Interviewer: The binder covers a patch of strands, loops and a short helical stretch on its target, a translation elongation factor EFTu/EF1A C-terminal domain-containing protein from Bacillota.

The target sequence is: MYPDIKARIKLNESRKGPVYSGYRPAHKIKNNYLTTGQHQYIGTDKLMPGEETLGTITFISPEHYPQTLTVGQRIEFSEGRTIVGEALVIDIYNELLKKNSSNQAKN

The starting design, an 88-residue minibinder, is: GLTITVKIKLAKHDGNWWAVVIIIDNDTGKTLIIDMLLPDDYLKGEDEEEDEEQYRNELKSYAGDDLDEDDIDEIIDKIRELVEELRQ

Here is the predicted structure of the unmutated complex.
Amino acid sequence: MYPDIKARIKLNESRKGPVYSGYRPAHKIKNNYLTTGQHQYIGTDKLMPGEETLGTITFISPEHYPQTLTVGQRIEFSEGRTIVGEALVIDIYNELLKKNSSNQAKN
Amino acid sequence: GLTITVKIKLAKHDGNWWAVVIIIDNDTGKTLIIDMLLPDDYLKGEDEEEDEEQYRNELKSYAGDDLDEDDIDEIIDKIRELVEELRQ
């Protein structure tokens, strides 16, 4: 599996119980857009409430929201209506998702 | 009338097949995309009831405020139809 981004992923203290690599919450990728994405945690397989760790996130359908992400962006993730955590974008591996100014004329 | 649009497709990503369910609120444009893994047994038409109960639970969890049970049944039926087409 080739991940789309690297992120610092934090699970809210209020969530009951840990999450494990393979967890697929909905991510607010931009205003009015929620999409599931799969977490893989680095150095551990488990993330406890209130903890944060480095991980990757893979999005299955990125063609629906191209050029939406920047390094340093905070992405809320949720289970239904309940926000359960936040991912701080550290790297963007999938260029399709990368927001940049080069959409203007190229040389 | 209906205030939502549901679009469903299959997508292959890194050796796995997924059902991609796109739910759009027609009044606001708010979009929810739910990607659900289609395991090999489901793709072969085996153990469908167990896998589809998982899909029902995921749809209820993410979109239960927007979809009623008839909507969910229709989505699952369409996914099965698409998988059957994929097998041919």

How do the two meet?

Designer: The binder's third strand pairs with the target's backbone from Asn32 to Thr36. Its first two strands reach target Ile60 and His64, and its second helix lies by target Arg24 and Arg81. All structures and outcomes here come from computation, not experiment. Each trial makes one swap in the template, meaning the best design so far.

Interviewer: Binder Asp35, on the third strand, hydrogen-bonds to target Thr36 and Ser61 and rests against Ile60, while its backbone bonds to Arg24 and Thr36. Is D35F likely to hurt the interaction?

Designer: Yes, it is predicted to hurt badly, leaving no reliable binding pose. Phenylalanine cannot make aspartate's side-chain hydrogen bonds, and its ring probably crowds this polar spot.

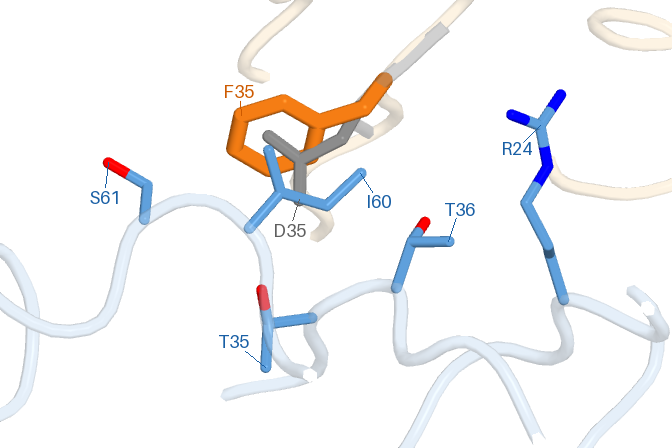
D35F, with the old side chain in gray, the new one in orange, and target Arg24, Thr36, Ile60 and Ser61 in blue. In every panel, a dashed line is a polar contact in that particular model; the text goes by what most predictions agree on, which may be fewer bonds.

Interviewer: His13, on the binder's first strand, leans on target Ile60. Does H13F make the binder stickier?

Designer: No, far less sticky in the prediction, and its placement becomes uncertain. Both side chains are flat rings, so histidine's smaller size or polar nitrogens may be what matters.

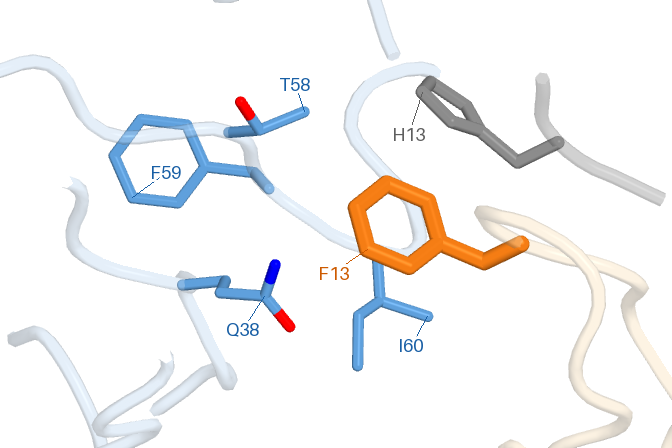
H13F beside target Gln38, Thr58, Phe59 and Ile60.

Interviewer: Binder Thr31, on the third strand, pairs backbones with target Asn32 and Leu34 and touches Tyr33. Should I expect T31M to bind better or worse than the template?

Designer: Much worse, as modelled, with no dependable bound arrangement. Threonine branches close to the backbone, which favors a strand, so flexible methionine may loosen the pairing.

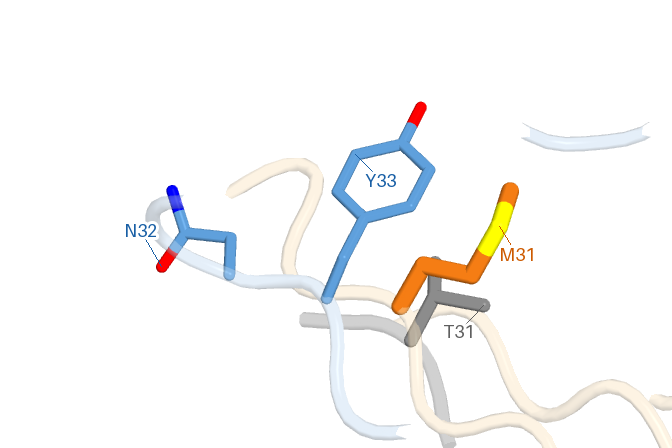
T31M with target Asn32 and Tyr33.

Interviewer: Back at binder Asp35, with its hydrogen bonds to target Thr36 and Ser61, would D35Y harm the interaction?

Designer: Yes, the expected harm is large, and no convincing complex forms. Tyrosine can hydrogen-bond, but its hydroxyl sits at the far end of a ring, probably too distant to stand in for aspartate.

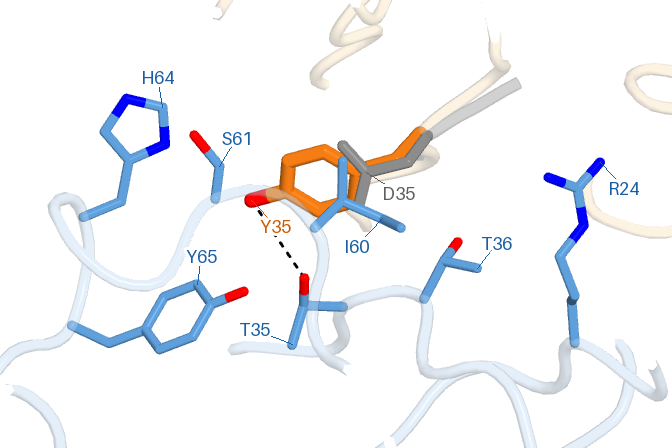
D35Y among target Arg24, Thr36, Ile60, Ser61, His64 and Tyr65.

Interviewer: Its neighbor on the binder strand, Ile34, only grazes target Thr36. Is I34T stickier?

Designer: No, predicted binding falls sharply, and the pose is unresolved. So faint a contact doesn't explain that. Isoleucine may support the binder's own core, where threonine would be too small and polar.

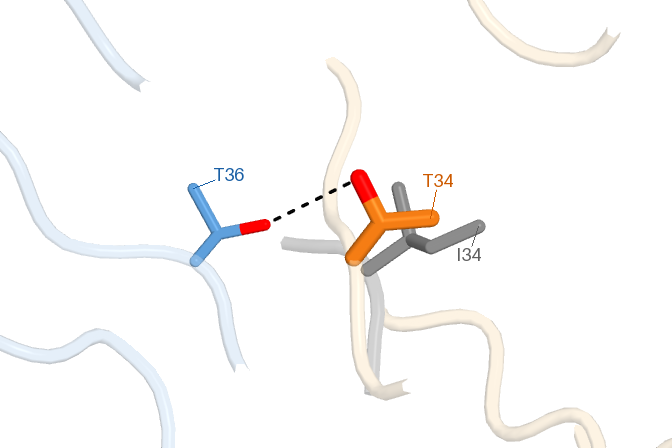
I34T next to target Thr36.

Interviewer: Binder Asp35 also uses its backbone to hold target Arg24 and Thr36. If I order D35P, does it bind better or worse?

Designer: Far worse by the computation, with no trustworthy pose. Proline lacks both the carboxylate and a backbone amide hydrogen, and it likely distorts the strand. Losing the small, charged side chain is common to the phenylalanine, tyrosine and proline swaps.

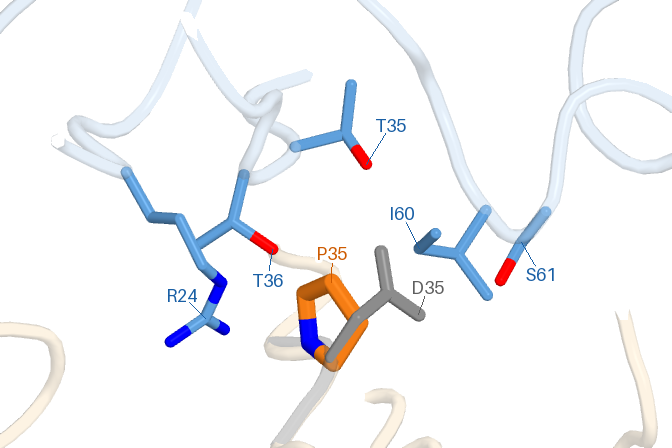
D35P, overlaid on the template's pose, with target Arg24, Thr36, Ile60 and Ser61.

Interviewer: Leu32, on the binder's third strand, lies against target Leu34. Is L32K likely to hurt?

Designer: Yes, severely, and the prediction no longer settles on a docked position. Two leucines shield each other from water, and lysine presumably spoils that by bringing in a charge.

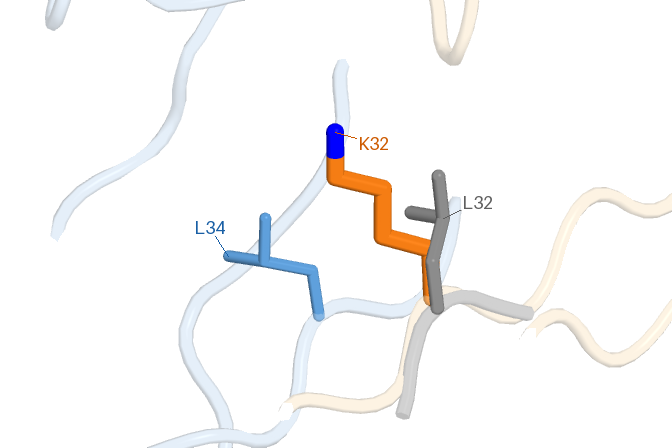
L32K beside target Leu34.

Interviewer: Trp18, on the binder's second strand, contacts target Arg24 and Ile60. Does W18L make it stickier?

Designer: No, it is computed to be much less sticky, with no clear pose. Leucine is still hydrophobic, but it probably cannot span both residues as tryptophan's broad ring does.

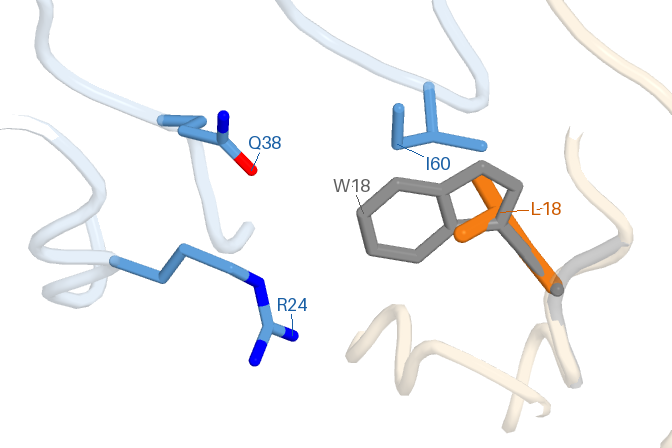
W18L, overlaid on the template's pose, with target Arg24, Gln38 and Ile60.

Interviewer: Glu58, in the binder's second helix, forms a salt bridge with target Arg24. Does E58M bind better or worse?

Designer: Worse; modelled binding drops steeply, and the binder cannot be placed reliably. Methionine has similar reach but no charge, which points to the lost salt bridge.

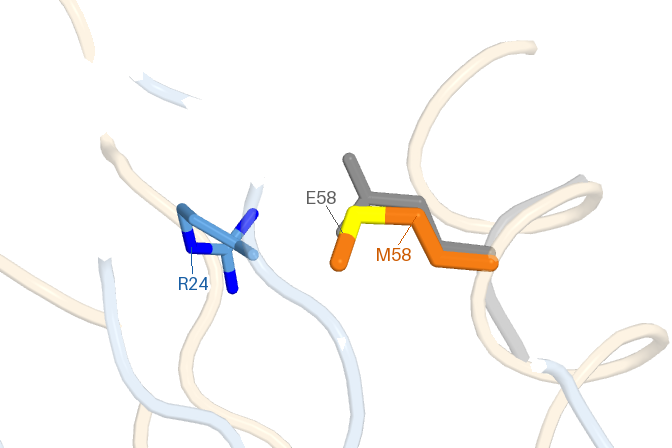
E58M, overlaid on the template's pose, with target Arg24.

Interviewer: Val20, on the binder's second strand, just brushes target Ser61. Would V20E damage the interaction?

Designer: Yes, the predicted damage is large, and no credible pose remains. The old contact says little about why. Glutamate may end up buried between the proteins without a partner for its charge.

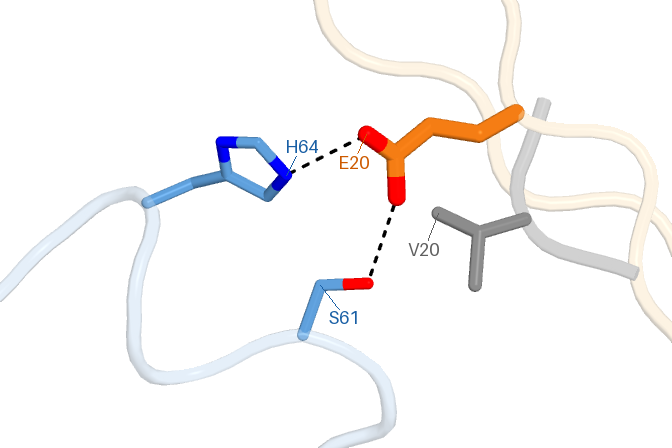
V20E near target Ser61 and His64.

Interviewer: Further along that strand, binder Ile22 sits against target His64. Is I22Y any stickier?

Designer: No, it is expected to be far less sticky, and its contacts are too uncertain to describe. The space beside target His64 may be too tight for tyrosine.

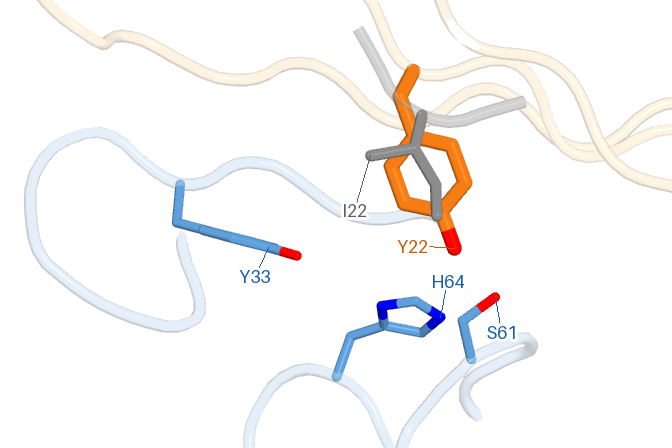
I22Y with target Tyr33, Ser61 and His64.

Interviewer: Asp14, in a binder loop, hydrogen-bonds to the backbone of target Met1 and Tyr2 and touches Met1. Does D14H bind better or worse than the template?

Designer: Better; predicted binding improves greatly, and this becomes the template. His14 keeps the bond to the backbone of target Tyr2, lets go of Met1 and packs against Tyr2 instead. A ring settling against tyrosine plausibly gives a firmer hold than contacts with the very tip of the chain.

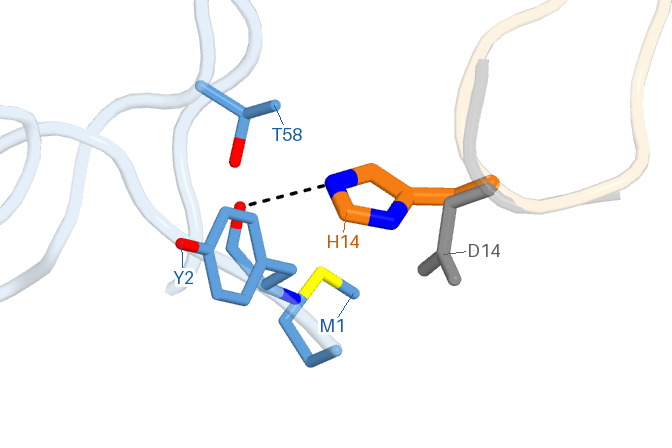
D14H beside target Met1, Tyr2 and Thr58.

Interviewer: Returning to binder Glu58, the helix residue that pairs with target Arg24, is E58K likely to hurt?

Designer: Yes, it is modelled as far worse than the new template, with no secure pose. Lysine probably repels the arginine. Since neutral methionine also fares badly, the negative charge itself seems useful.

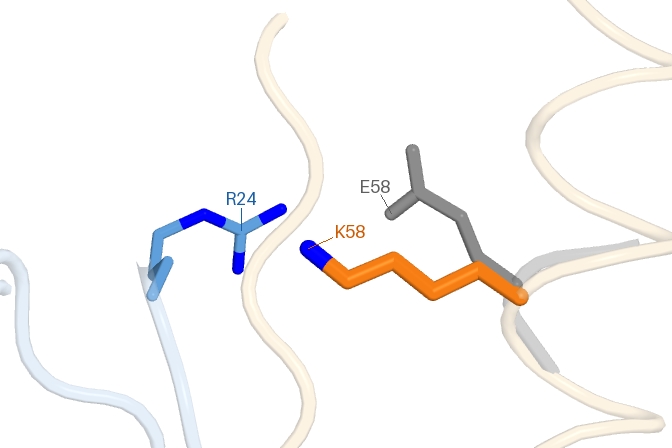
E58K, overlaid on the template's pose, with target Arg24.

Interviewer: The binder's own Ser61, in its second helix, hardly reaches target Gly80. Does S61L make it stickier?

Designer: Yes, stickier in the prediction, so S61L joins D14H in the template. Leucine still only skims target Gly80. Elsewhere, binder Thr28 regains a backbone hydrogen bond to target Asn32, and binder Tyr62 shifts its packing from target Thr36 to Pro25. The direct contact doesn't explain the gain, but leucine favors helices more than serine does and may steady this one.

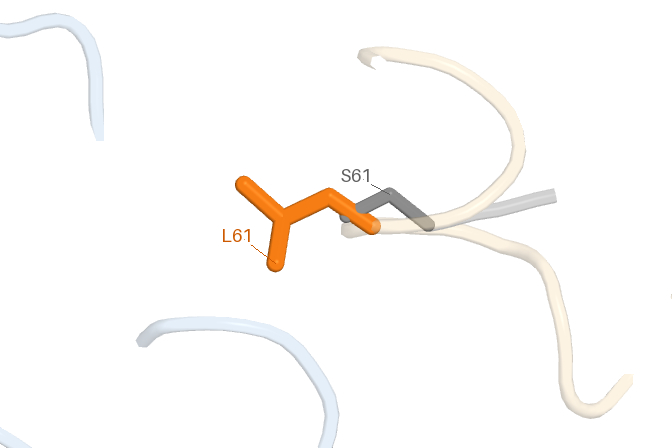
S61L, with no target residue close enough to be drawn.

Interviewer: Lys30, on the binder's third strand, lies along target Asn32 and Leu34. I'm deciding whether to order K30F. Does it bind better or worse?

Designer: Better; computed binding improves, and the swap is carried forward. Phe30 keeps both contacts and also reaches target Arg81. The ring probably covers target Leu34 better, and it removes a positive charge near that arginine.

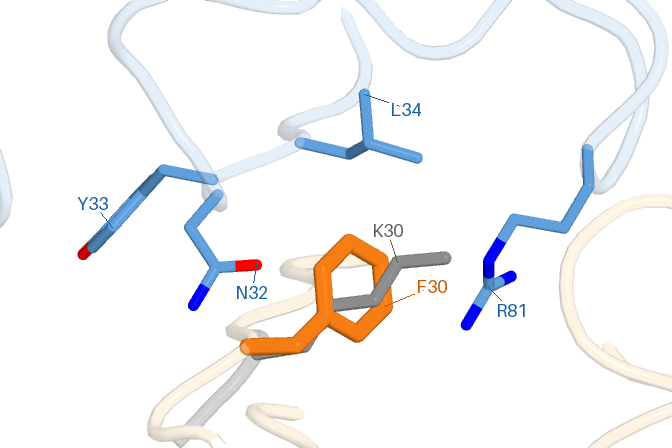
K30F among target Asn32, Tyr33, Leu34 and Arg81.

Interviewer: Tyr62, in the binder's second helix, now hydrogen-bonds to the backbone of target Arg24 and touches Pro25, Ala26 and Glu79. Is Y62H likely to hurt?

Designer: No, it is predicted to help, and it enters the template. His62 rests on target Pro25 and Thr36, without the hydrogen bond or the Ala26 and Glu79 contacts. That doesn't obviously account for a gain, though the smaller ring may let the helix sit more comfortably.

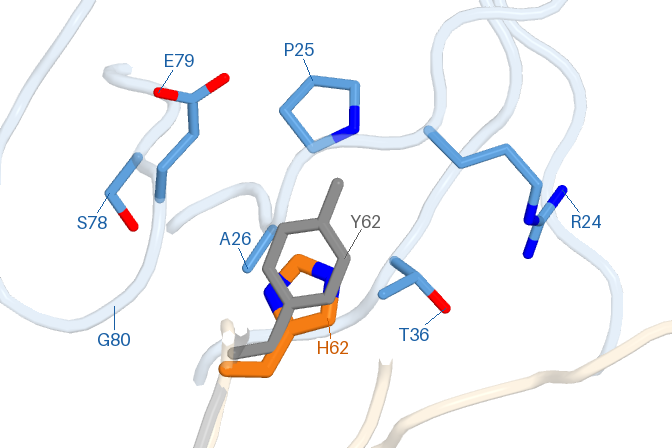
Y62H with target Arg24, Pro25, Ala26, Thr36 and Glu79.

Interviewer: Binder Ile33, on the third strand, nestles among target Tyr33, Thr35, His64 and Tyr65, and pairs backbones with Leu34 and Thr36. Does I33Y make the binder stickier?

Designer: No, less sticky as modelled, so the template stays. The tyrosine keeps the backbone pairing, hydrogen-bonds to target His64 and touches target Ser61, but loses Tyr65. Binder Asp35 also loses its bond to target Ser61, suggesting that the larger ring intrudes on that polar site.

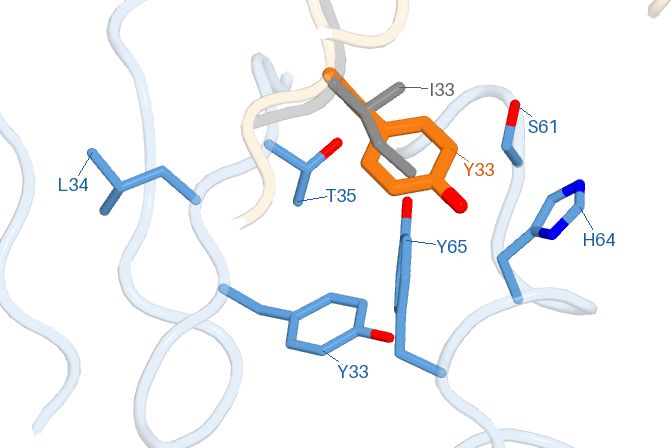
I33Y among target Tyr33, Thr35, Ser61, His64 and Tyr65.

Interviewer: Which design comes out best overall?

Designer: D14H/K30F/S61L/Y62H, which is predicted to bind far better than the start and has a confidently modelled interface.

Its sequence is: GLTITVKIKLAKHHGNWWAVVIIIDNDTGFTLIIDMLLPDDYLKGEDEEEDEEQYRNELKLHAGDDLDEDDIDEIIDKIRELVEELRQ

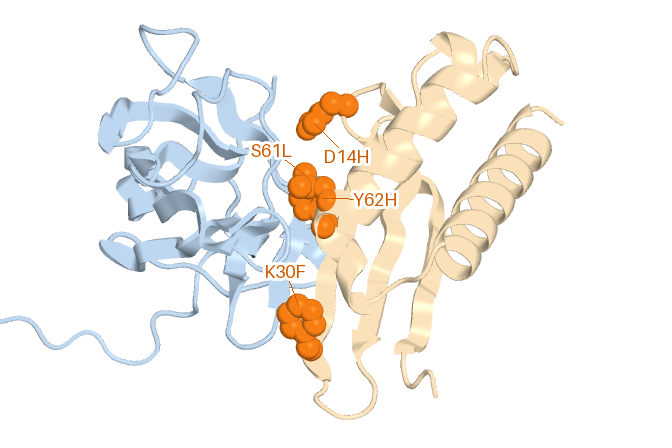
The whole final complex, with the target in pale blue, the binder in pale orange and the D14H/K30F/S61L/Y62H side chains as orange spheres.

Interviewer: What does this target want from a binder?

Designer: The predictions favor a central strand paired with the target's backbone. On the binder, that means branched Thr31 and Ile33, hydrophobic Leu32 against target Leu34, and small, acidic Asp35, which bonds to target Thr36 and Ser61 and, in the final model, forms a salt bridge with Arg24. Alongside, binder His13 and broad Trp18 cover target Ile60. His13 there also hydrogen-bonds to the backbone of target Phe59, which a phenylalanine side chain could not do.

The predicted gains lie around that center: His14 against target Tyr2, Phe30 over target Asn32 and Leu34, and Leu61 and compact His62 in the binder's second helix. In the final model, binder Leu61 touches target Glu79 and shares a backbone hydrogen bond with Gly80, while target Arg81 pairs with binder Asp65 and Asp66 and no longer packs against Phe30.

The predictions also favor keeping binder Glu58 acidic, although its salt bridge is absent from the final model. They argue against bulky rings at binder positions 22, 33 and 35, proline at 35, and charged or polar replacements for Val20, Leu32 and Ile34, even where the original side chain scarcely meets the target.